Client: The target is bacterial cephalosporin hydroxylase: MYQEIIYELKPDLIIECGTCYGGSALYLASVLDLIGKGHVLTIDIFPQPNRPSHDRITYLTASSVSVTAVQTILSMRKPNDVILVILDSDHSKDHVAKELLLYKSVVTAGSYIIVEDTSINGNPVSPDWGPGPMEAVEEFLATNNNFIIDKSKHKFFISFNPKGFLKKIK

The starting minibinder is: GEEERRRRERRSKRFFRKLMRFFFREAKEMPKDSTQKAFKKKIRPKFKKFLRKYDLSKAERAKAVRMFKDPDLLELLRALD

This is the structural model for those sequences.
């Protein structure tokens, strides 16, 4: 699924919020290897030992909604870059809402903010979770009409990321 | 060698932290409805003066200028507030 989006977009920069042990960052970097360009900036508040090394990966220990994250993004992005954003760090509504408000200005037109785990808090799984990513997405779209849900991406991940593929129109 | 490289990296990190604090201070002084254009116009002479305080490499100066010219600078700074 990410492979298809990444191949279509050929992004210059993928920003992943939520690194954990670096497995998905390595996967993303490997897809970029096949394309022949692009870089992954992966951000997590916690460091981890033994994350995989790859020339296309930069690991940043910081909050995804921090001065350090913004400084790093400003230093890495170039005019005309295609930028893909993946939000997979903290599954609370409040944190995802802050990420959406910040990263809406980072993602580029025609690209996506991908919000992971929108299925939790009864959408349809984990009904007792409390407000989570879906609730943040719904709030965000109510006031940010330059993003739309790309329903063509739901077909593969409807049980995990309903409404989670937000395409930036402009 | 390696010690000199590390010393330059620490100096560079300090500079960019100070640069970010400068941007935040100036953004806070802007009216709520200010545009990116108005912000950059107002702070450009202060930004030039700020850069002259430091012995910047060509690469550091280019990076600082690229950050200043970023079309979303004000919006990003305000989203952190």
């Amino acid at each position: 699924m990410y492979q298809e989006i990444i191949y279509e977009l050929k992004p210059d920069l993928i920003i992943e919020c939520g690194t954990c042990y670096g497995g998905s960052a390595l996967y993303l970097a490997s897809v970029l290897d096949l394309i022949g360009k692009g870089h992954v900036l992966t951000i997590d508040i916690f460091p981890q030992p033994n994350r995989p090394s790859h020339d296309r990966i930069t690991y940043l220990t910081a909050s995804s909604v921090s001065v350090t994250a913004v400084q790093t993004i400003l230093s890495m992005r170039k005019p005309n870059d295609v930028i893909l954003v993946i939000l997979d760090s903290d599954h609370s509504k409040d944190h995802v809402a802050k990420e959406l408000l910040l990263y809406k200005s980072v993602v580029t037109a025609g690209s996506y903010i991908i919000v992971e785990d929108t299925s939790i808090n009864g959408n349809p799984v984990s009904p007792d979770w409390g407000p989570g990513p879906m609730e943040a997405v719904e709030e965000f779209l109510a006031t940010n009409n330059n993003f739309i849900i790309d329903k063509s991406k739901h077909k593969f991940f409807i049980s995990f990321n309903p409404k989670g593929f937000l395409k930036k129109i402009k | 060698g390696e010690e000199e490289r590390r010393r330059r990296e620490r100096r560079s990190k300090r500079f960019f932290r100070k640069l970010m604090r400068f941007f935040f201070r100036e953004a806070k002084e802007m009216p709520k409805d200010s545009t990116q254009k108005a912000f950059k116009k107002k702070i450009r002479p202060k930004f030039k003066k700020f850069l002259r305080k430091y012995d910047l490499s060509k690469a550091e100066r280019a990076k600082a200028v690229r950050m200043f010219k970023d079309p979303d600078l004000l919006e990003l700074l305000r989203a952190l507030d």

Consultant: All structures and outcomes here are computed predictions, not experimental measurements.

Client: The first mutant is D72T with L80Q. Binder Asp72 forms a salt bridge with target Arg77 and touches Ser105, while binder Leu80 rests against target Ser66, Val67, Val70 and Leu102. What happens?

Consultant: It ranks worse, so the starting design remains the incumbent. Thr72 trades the salt bridge for a hydrogen bond. Gln80 hydrogen-bonds to the target backbone at Val65 and Val67 but leaves Ser66 and Leu102. A polar amide may suit this greasy patch poorly, though either replacement could be responsible.

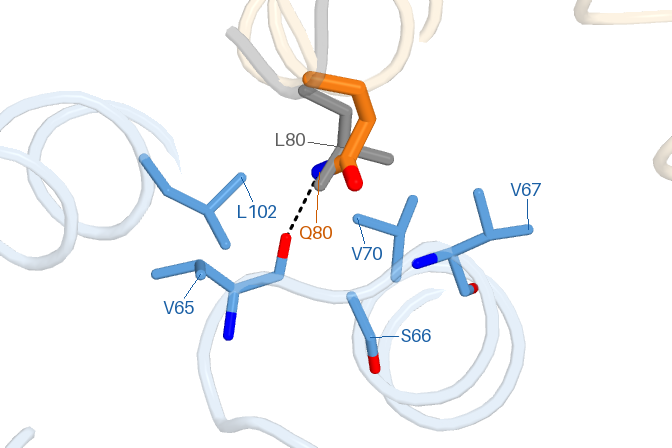
L80Q beside target Val65, Val67, Val70 and Leu102, with the old side chain gray, the new one orange and target residues blue. Here and below, any dashes link polar atoms that lie close in one sampled model; the text counts only contacts that most of the models share.

Client: What about R17K, F24L and D72N? In binder helix 1, Arg17 grazes target Gln71 and Phe24 meets target Val67; loop residue Asp72 pairs with target Arg77.

Consultant: This mutant ranks better and becomes the incumbent. Lys17 and Leu24 keep the old contacts. Asn72 retains target Ser105 without the salt bridge, and binder Leu80 loses target Leu102. The contacts do not explain the gain.

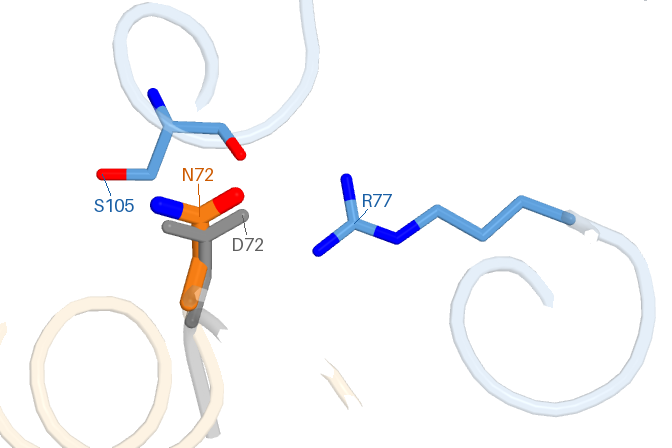
D72N with target Arg77 and Ser105.

Client: And L24M, N72D and L73Y? Leu24 touches target Val67, Asn72 touches target Ser105, and Leu73, in binder helix 4, just reaches target Leu74.

Consultant: The result is far inferior by the score, and no reliable bound arrangement emerges. The starting design accommodates Asp72, so I suspect bulky Tyr73 or flexible Met24.

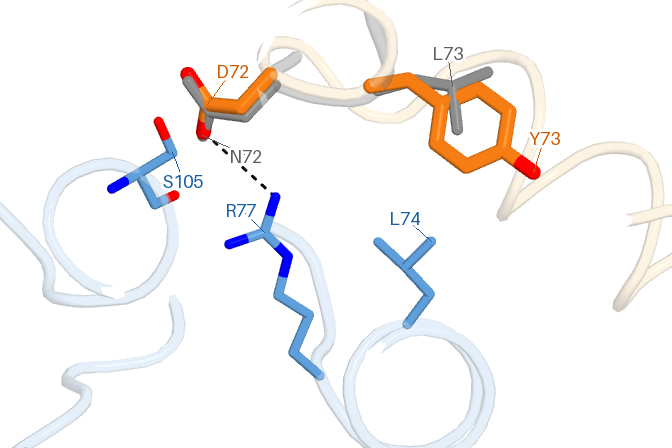
N72D and L73Y near target Leu74, Arg77 and Ser105.

Client: How do L24S and R66T fare? Leu24 covers target Val67, while Arg66, in binder helix 3, hydrogen-bonds to the backbone of target Ser75 and leans on target Lys78.

Consultant: They rank worse. Ser24 has no lasting contact, and Thr66 only brushes target Leu74 and Arg77. Both are probably too short to do their predecessors' jobs.

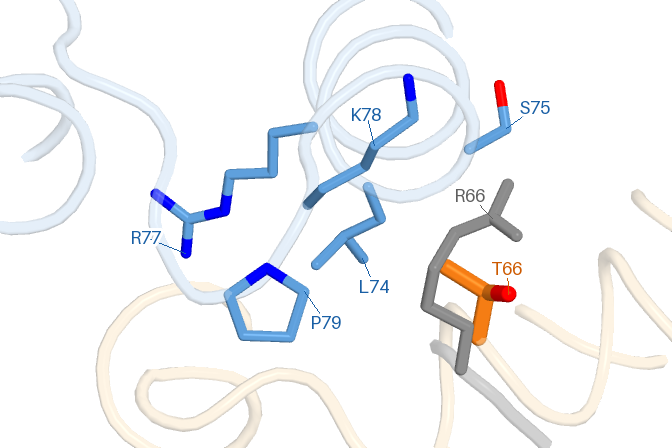
R66T with target Leu74, Ser75, Arg77 and Lys78.

Client: Take L73F and E75D, both in helix 4. Leu73 skims target Leu74, and Glu75 hydrogen-bonds to target Ser105.

Consultant: Together they are predicted to weaken binding greatly. Phe73 settles against target Leu74, while Asp75 loses the hydrogen bond. Binder Met20 also loses target Leu74, and binder Lys63 loses target Ser75, so the ring may win its contact by displacing others.

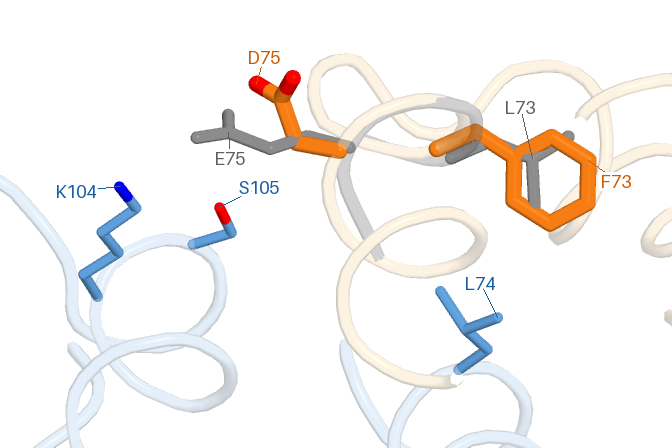
E75D and L73F near target Leu74, Lys104 and Ser105.

Client: Suppose E75D comes with R21A instead. Glu75 has its bond to target Ser105, and Arg21, in helix 1, has no consistent target contact.

Consultant: That pair is superior by the score and is carried forward. Ala21 stays off the target and Asp75 hardly reaches target Ser105, but binder Asn72 now hydrogen-bonds to target Arg77, and binder Leu73 closes on target Leu74. This points to Phe73 as the previous mutant's problem, without showing which replacement helps here.

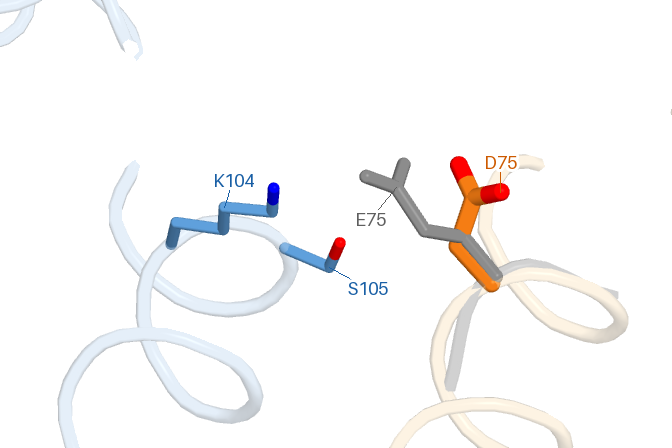
E75D with target Lys104 and Ser105.

Client: Next are K17S and L76Q. Lys17 grazes target Gln71; Leu76, in helix 4, sits against target Val70, Leu74 and Ser105.

Consultant: The mutant ranks far worse and cannot be placed confidently on the target. Gln76 is the likelier cause, since burying an amide against nonpolar side chains sacrifices its hydrogen bonds to water.

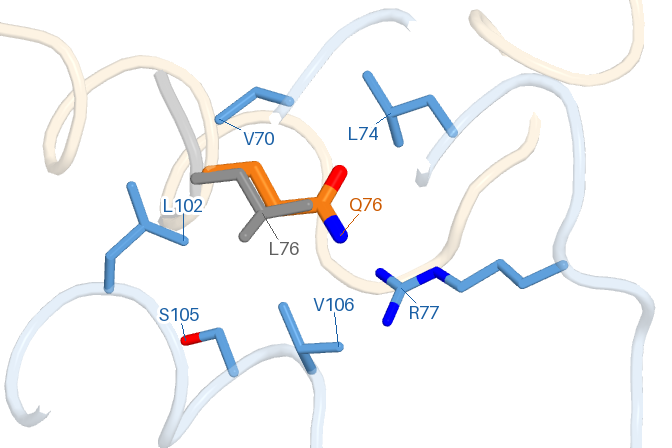
L76Q laid onto the incumbent's pose, near target Val70, Leu74 and Ser105.

Client: What of I43V and A79V? Ile43, in helix 2, lacks a steady target contact, and Ala79, in helix 4, touches target Leu102.

Consultant: They are predicted to be harmless, ranking about the same, and the incumbent stays. Val79 adds target Leu101, and binder Leu76 adds target Leu102. There seems to be room here, but little reward for filling it.

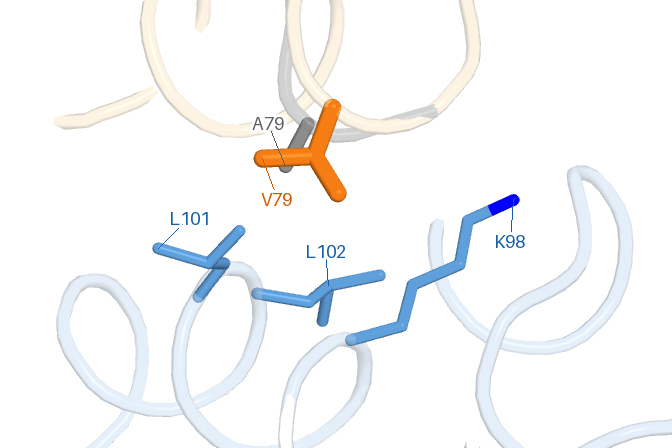
A79V with target Lys98, Leu101 and Leu102.

Client: And F23W in helix 1 with K40E in helix 2? Neither old residue has a lasting target contact.

Consultant: This one ranks better and takes over as incumbent. Neither new residue engages the target, and binder Leu73 loosens from target Leu74. The contacts offer no explanation; an effect on the binder's own fold or charge is possible.

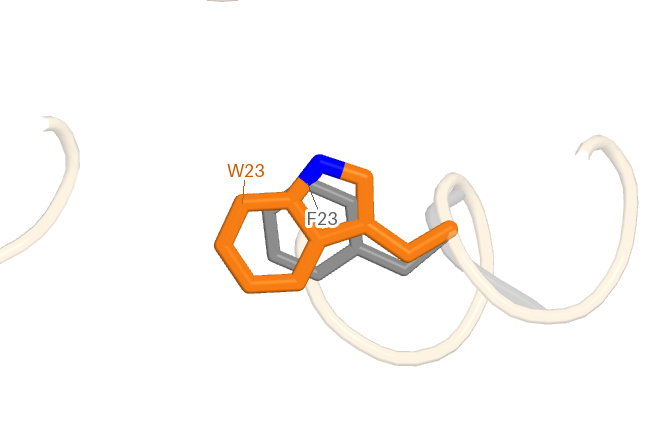
F23W, with no target residue close enough to draw.

Client: Consider M20L and L76V. Met20, in helix 1, spans target Val67, Val70, Gln71 and Leu74; Leu76 meets target Val70, Leu74 and Ser105.

Consultant: They are predicted to be very harmful, leaving no dependable docking. Both remain hydrophobic, so reach and shape probably matter at one or both positions.

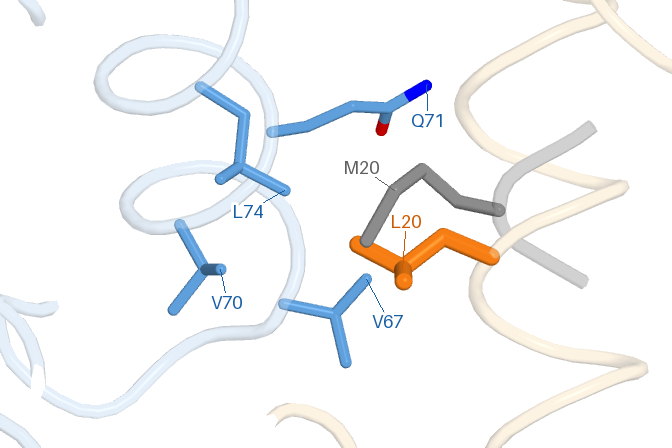
M20L among target Val67, Val70, Gln71 and Leu74.

Client: How about K17Y, M20N and L24M? Lys17 skims target Gln71, Met20 covers the patch just described, and Leu24 touches target Val67.

Consultant: That mutant ranks far worse. Tyr17 still only skims target Gln71, Asn20 keeps just target Val67, and Met24 scarcely reaches it. Losing methionine's long nonpolar chain is a plausible cause, though it is not isolated.

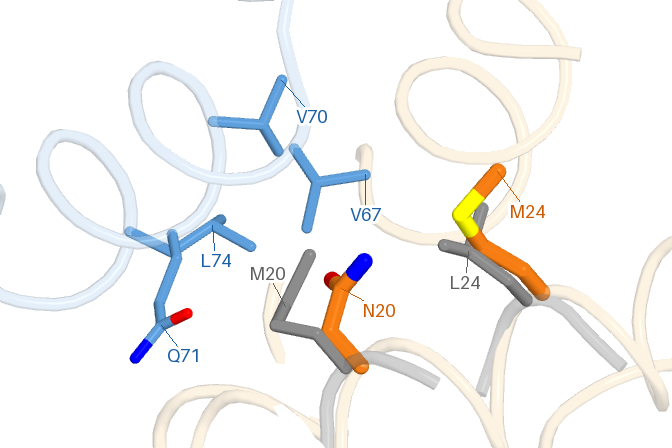
M20N and L24M with target Val67, Val70, Gln71 and Leu74.

Client: Now R66Y and D70W. Arg66 bonds to the backbone of target Ser75; binder loop residue Asp70 touches target Leu74 and forms a salt bridge with target Arg77.

Consultant: By the score, this is far inferior. Tyr66 shifts to target Arg77 and Pro79, and Trp70 adds target Ile83, Val106 and the Ser105 backbone. However, the salt bridge disappears, as does binder Asn72's hydrogen bond to target Arg77. The new contacts apparently cannot repay the lost polar ones.

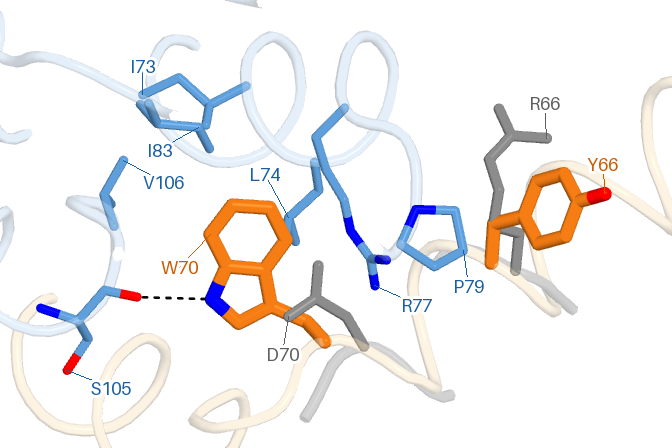
D70W and R66Y near target Leu74, Arg77, Pro79, Ile83 and Val106.

Client: What do E9R and L76I do? Glu9, in helix 1, has no regular target partner, while Leu76 lies on target Val70, Leu74 and Ser105.

Consultant: They are predicted to weaken binding sharply, and the binder's placement becomes uncertain. Isoleucine branches nearer the backbone than leucine and may fit badly, although the charge reversal at binder position 9 could contribute.

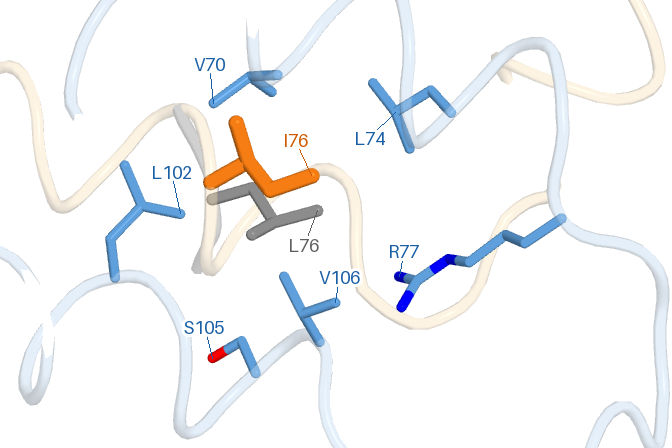
L76I laid onto the incumbent's pose, beside target Val70, Leu74 and Ser105.

Client: And K17N with L80M? Lys17 lightly touches target Gln71; Leu80, in helix 4, contacts target Ser66, Val67 and Val70.

Consultant: The pair ranks worse. Asn17 loses its light contact, and Met80 keeps the valines but drops target Ser66. Either small loss might account for it.

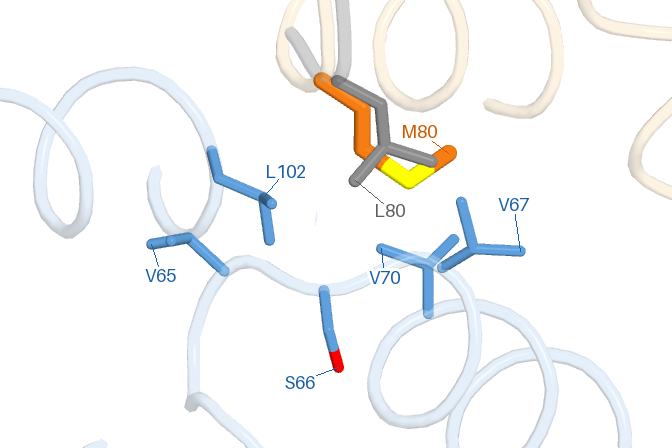
L80M with target Ser66, Val67 and Val70.

Client: What about F16Y and D70E? Phe16, in helix 1, rests on target Gln71, and Asp70 engages target Leu74 and Arg77.

Consultant: They rank far worse. Tyr16 keeps its contact and Glu70 keeps the salt bridge, but nearby hydrogen bonds rearrange, and binder Leu76 loses target Val70 and Leu74. The longer acid may push helix 4 out of position; the added hydroxyl is not ruled out.

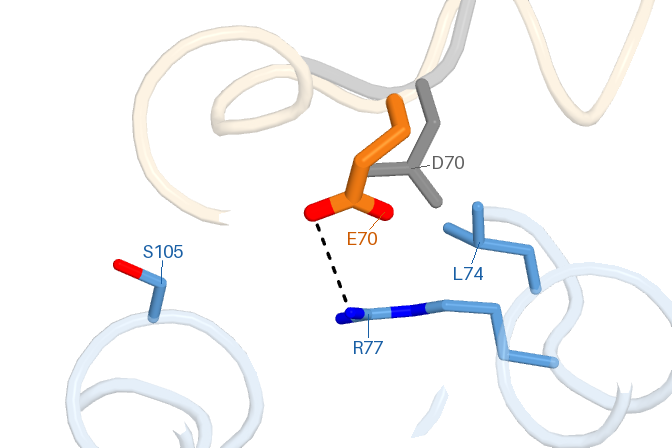
D70E beside target Leu74, Arg77 and Ser105.

Client: Take M67Q, L73K and L76H. Met67, in helix 3, lies against target Leu74 and Ser75. Leu73 grazes target Leu74, and Leu76 covers it along with Val70 and Ser105.

Consultant: The combination is predicted to be very harmful, with no convincing complex. All three put polar groups around target Leu74, probably dismantling its hydrophobic surroundings.

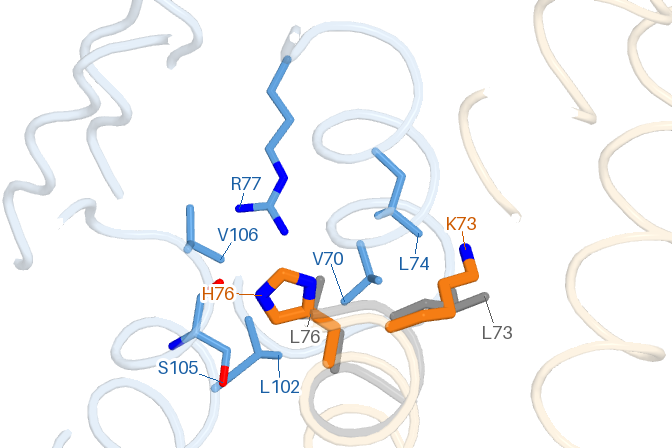
L76H and L73K laid onto the incumbent's pose, near target Val70, Leu74 and Arg77.

Client: How do K63A and D75I compare? Lys63, in helix 3, leans on target Ser75, and binder Asp75 just reaches target Ser105.

Consultant: They rank far worse than the incumbent. Ala63 loses the contact, and Ile75 gains none. Lysine's reach may matter, and isoleucine may leave a greasy side chain exposed to water.

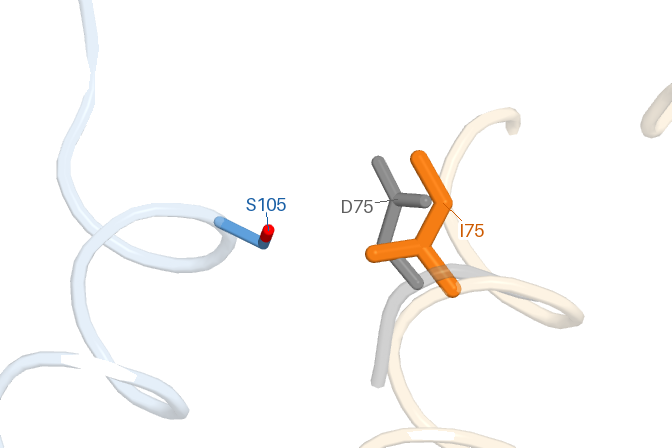
D75I with target Ser105.

Client: And M67Y with D75Q? Met67 touches target Leu74 and Ser75, and binder Asp75 brushes target Ser105.

Consultant: This mutant is far inferior by the score. Tyr67 hydrogen-bonds to the backbone of target Ser75, and Gln75 to target Ser105. Yet binder Leu24, Asn72 and Leu76 lose their respective links to target Val67, Arg77 and Leu74. The larger ring may shift the whole binder.

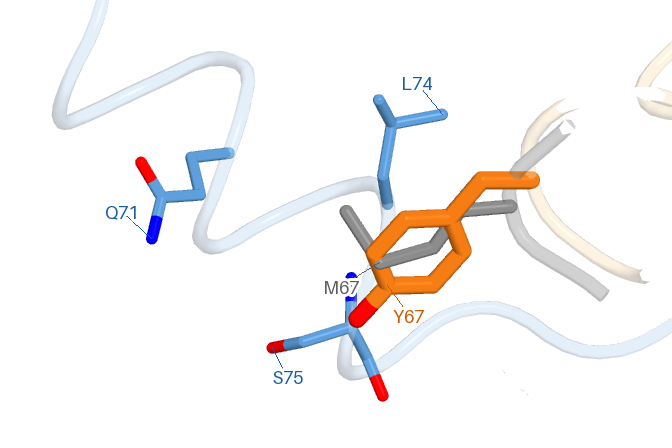
M67Y near target Gln71, Leu74 and Ser75.

Client: Which design comes out best overall?

Consultant: The incumbent carrying R17K, R21A, F23W, F24L, K40E, D72N and E75D, which ranks far better than the start and has a confidently predicted interface: GEEERRRRERRSKRFFKKLMAFWLREAKEMPKDSTQKAFEKKIRPKFKKFLRKYDLSKAERAKAVRMFKDPNLLDLLRALD

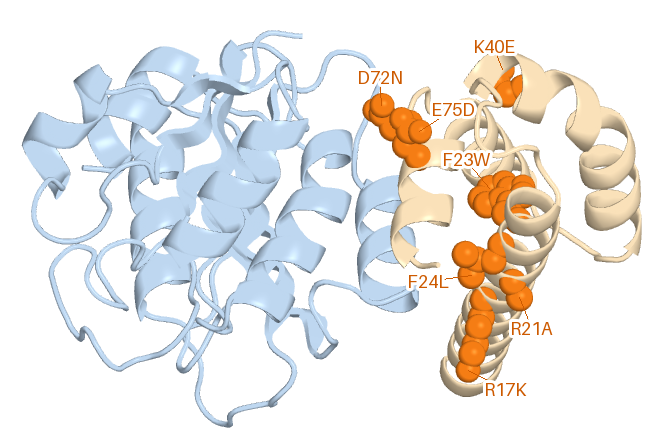
The final complex, with the target pale blue, the binder pale orange and side chains that differ from the start as orange spheres.

Client: So what does this target want from a binder?

Consultant: The predictions favor closely fitted nonpolar side chains over target Val67, Val70 and Leu74: binder Met20 and Leu76 at the center, with Leu24, Met67 and Leu80 around them. At the edges, binder Phe16 meets target Gln71, and alanine or valine at binder position 79 suits target Leu102.

They also favor a polar rim, with binder Asp70 and Asn72 holding target Arg77, and the long binder side chains Lys63 and Arg66 reaching target Ser75.

They disfavor polar residues in the hydrophobic patch and aromatic rings at binder positions 67, 70 and 73. Every mutant that alters Met20 or Leu76, even conservatively, ranks far worse. Because replacements come in groups, these preferences are inferences, but the pattern favors preserving the central fit over adding contacts that disturb it.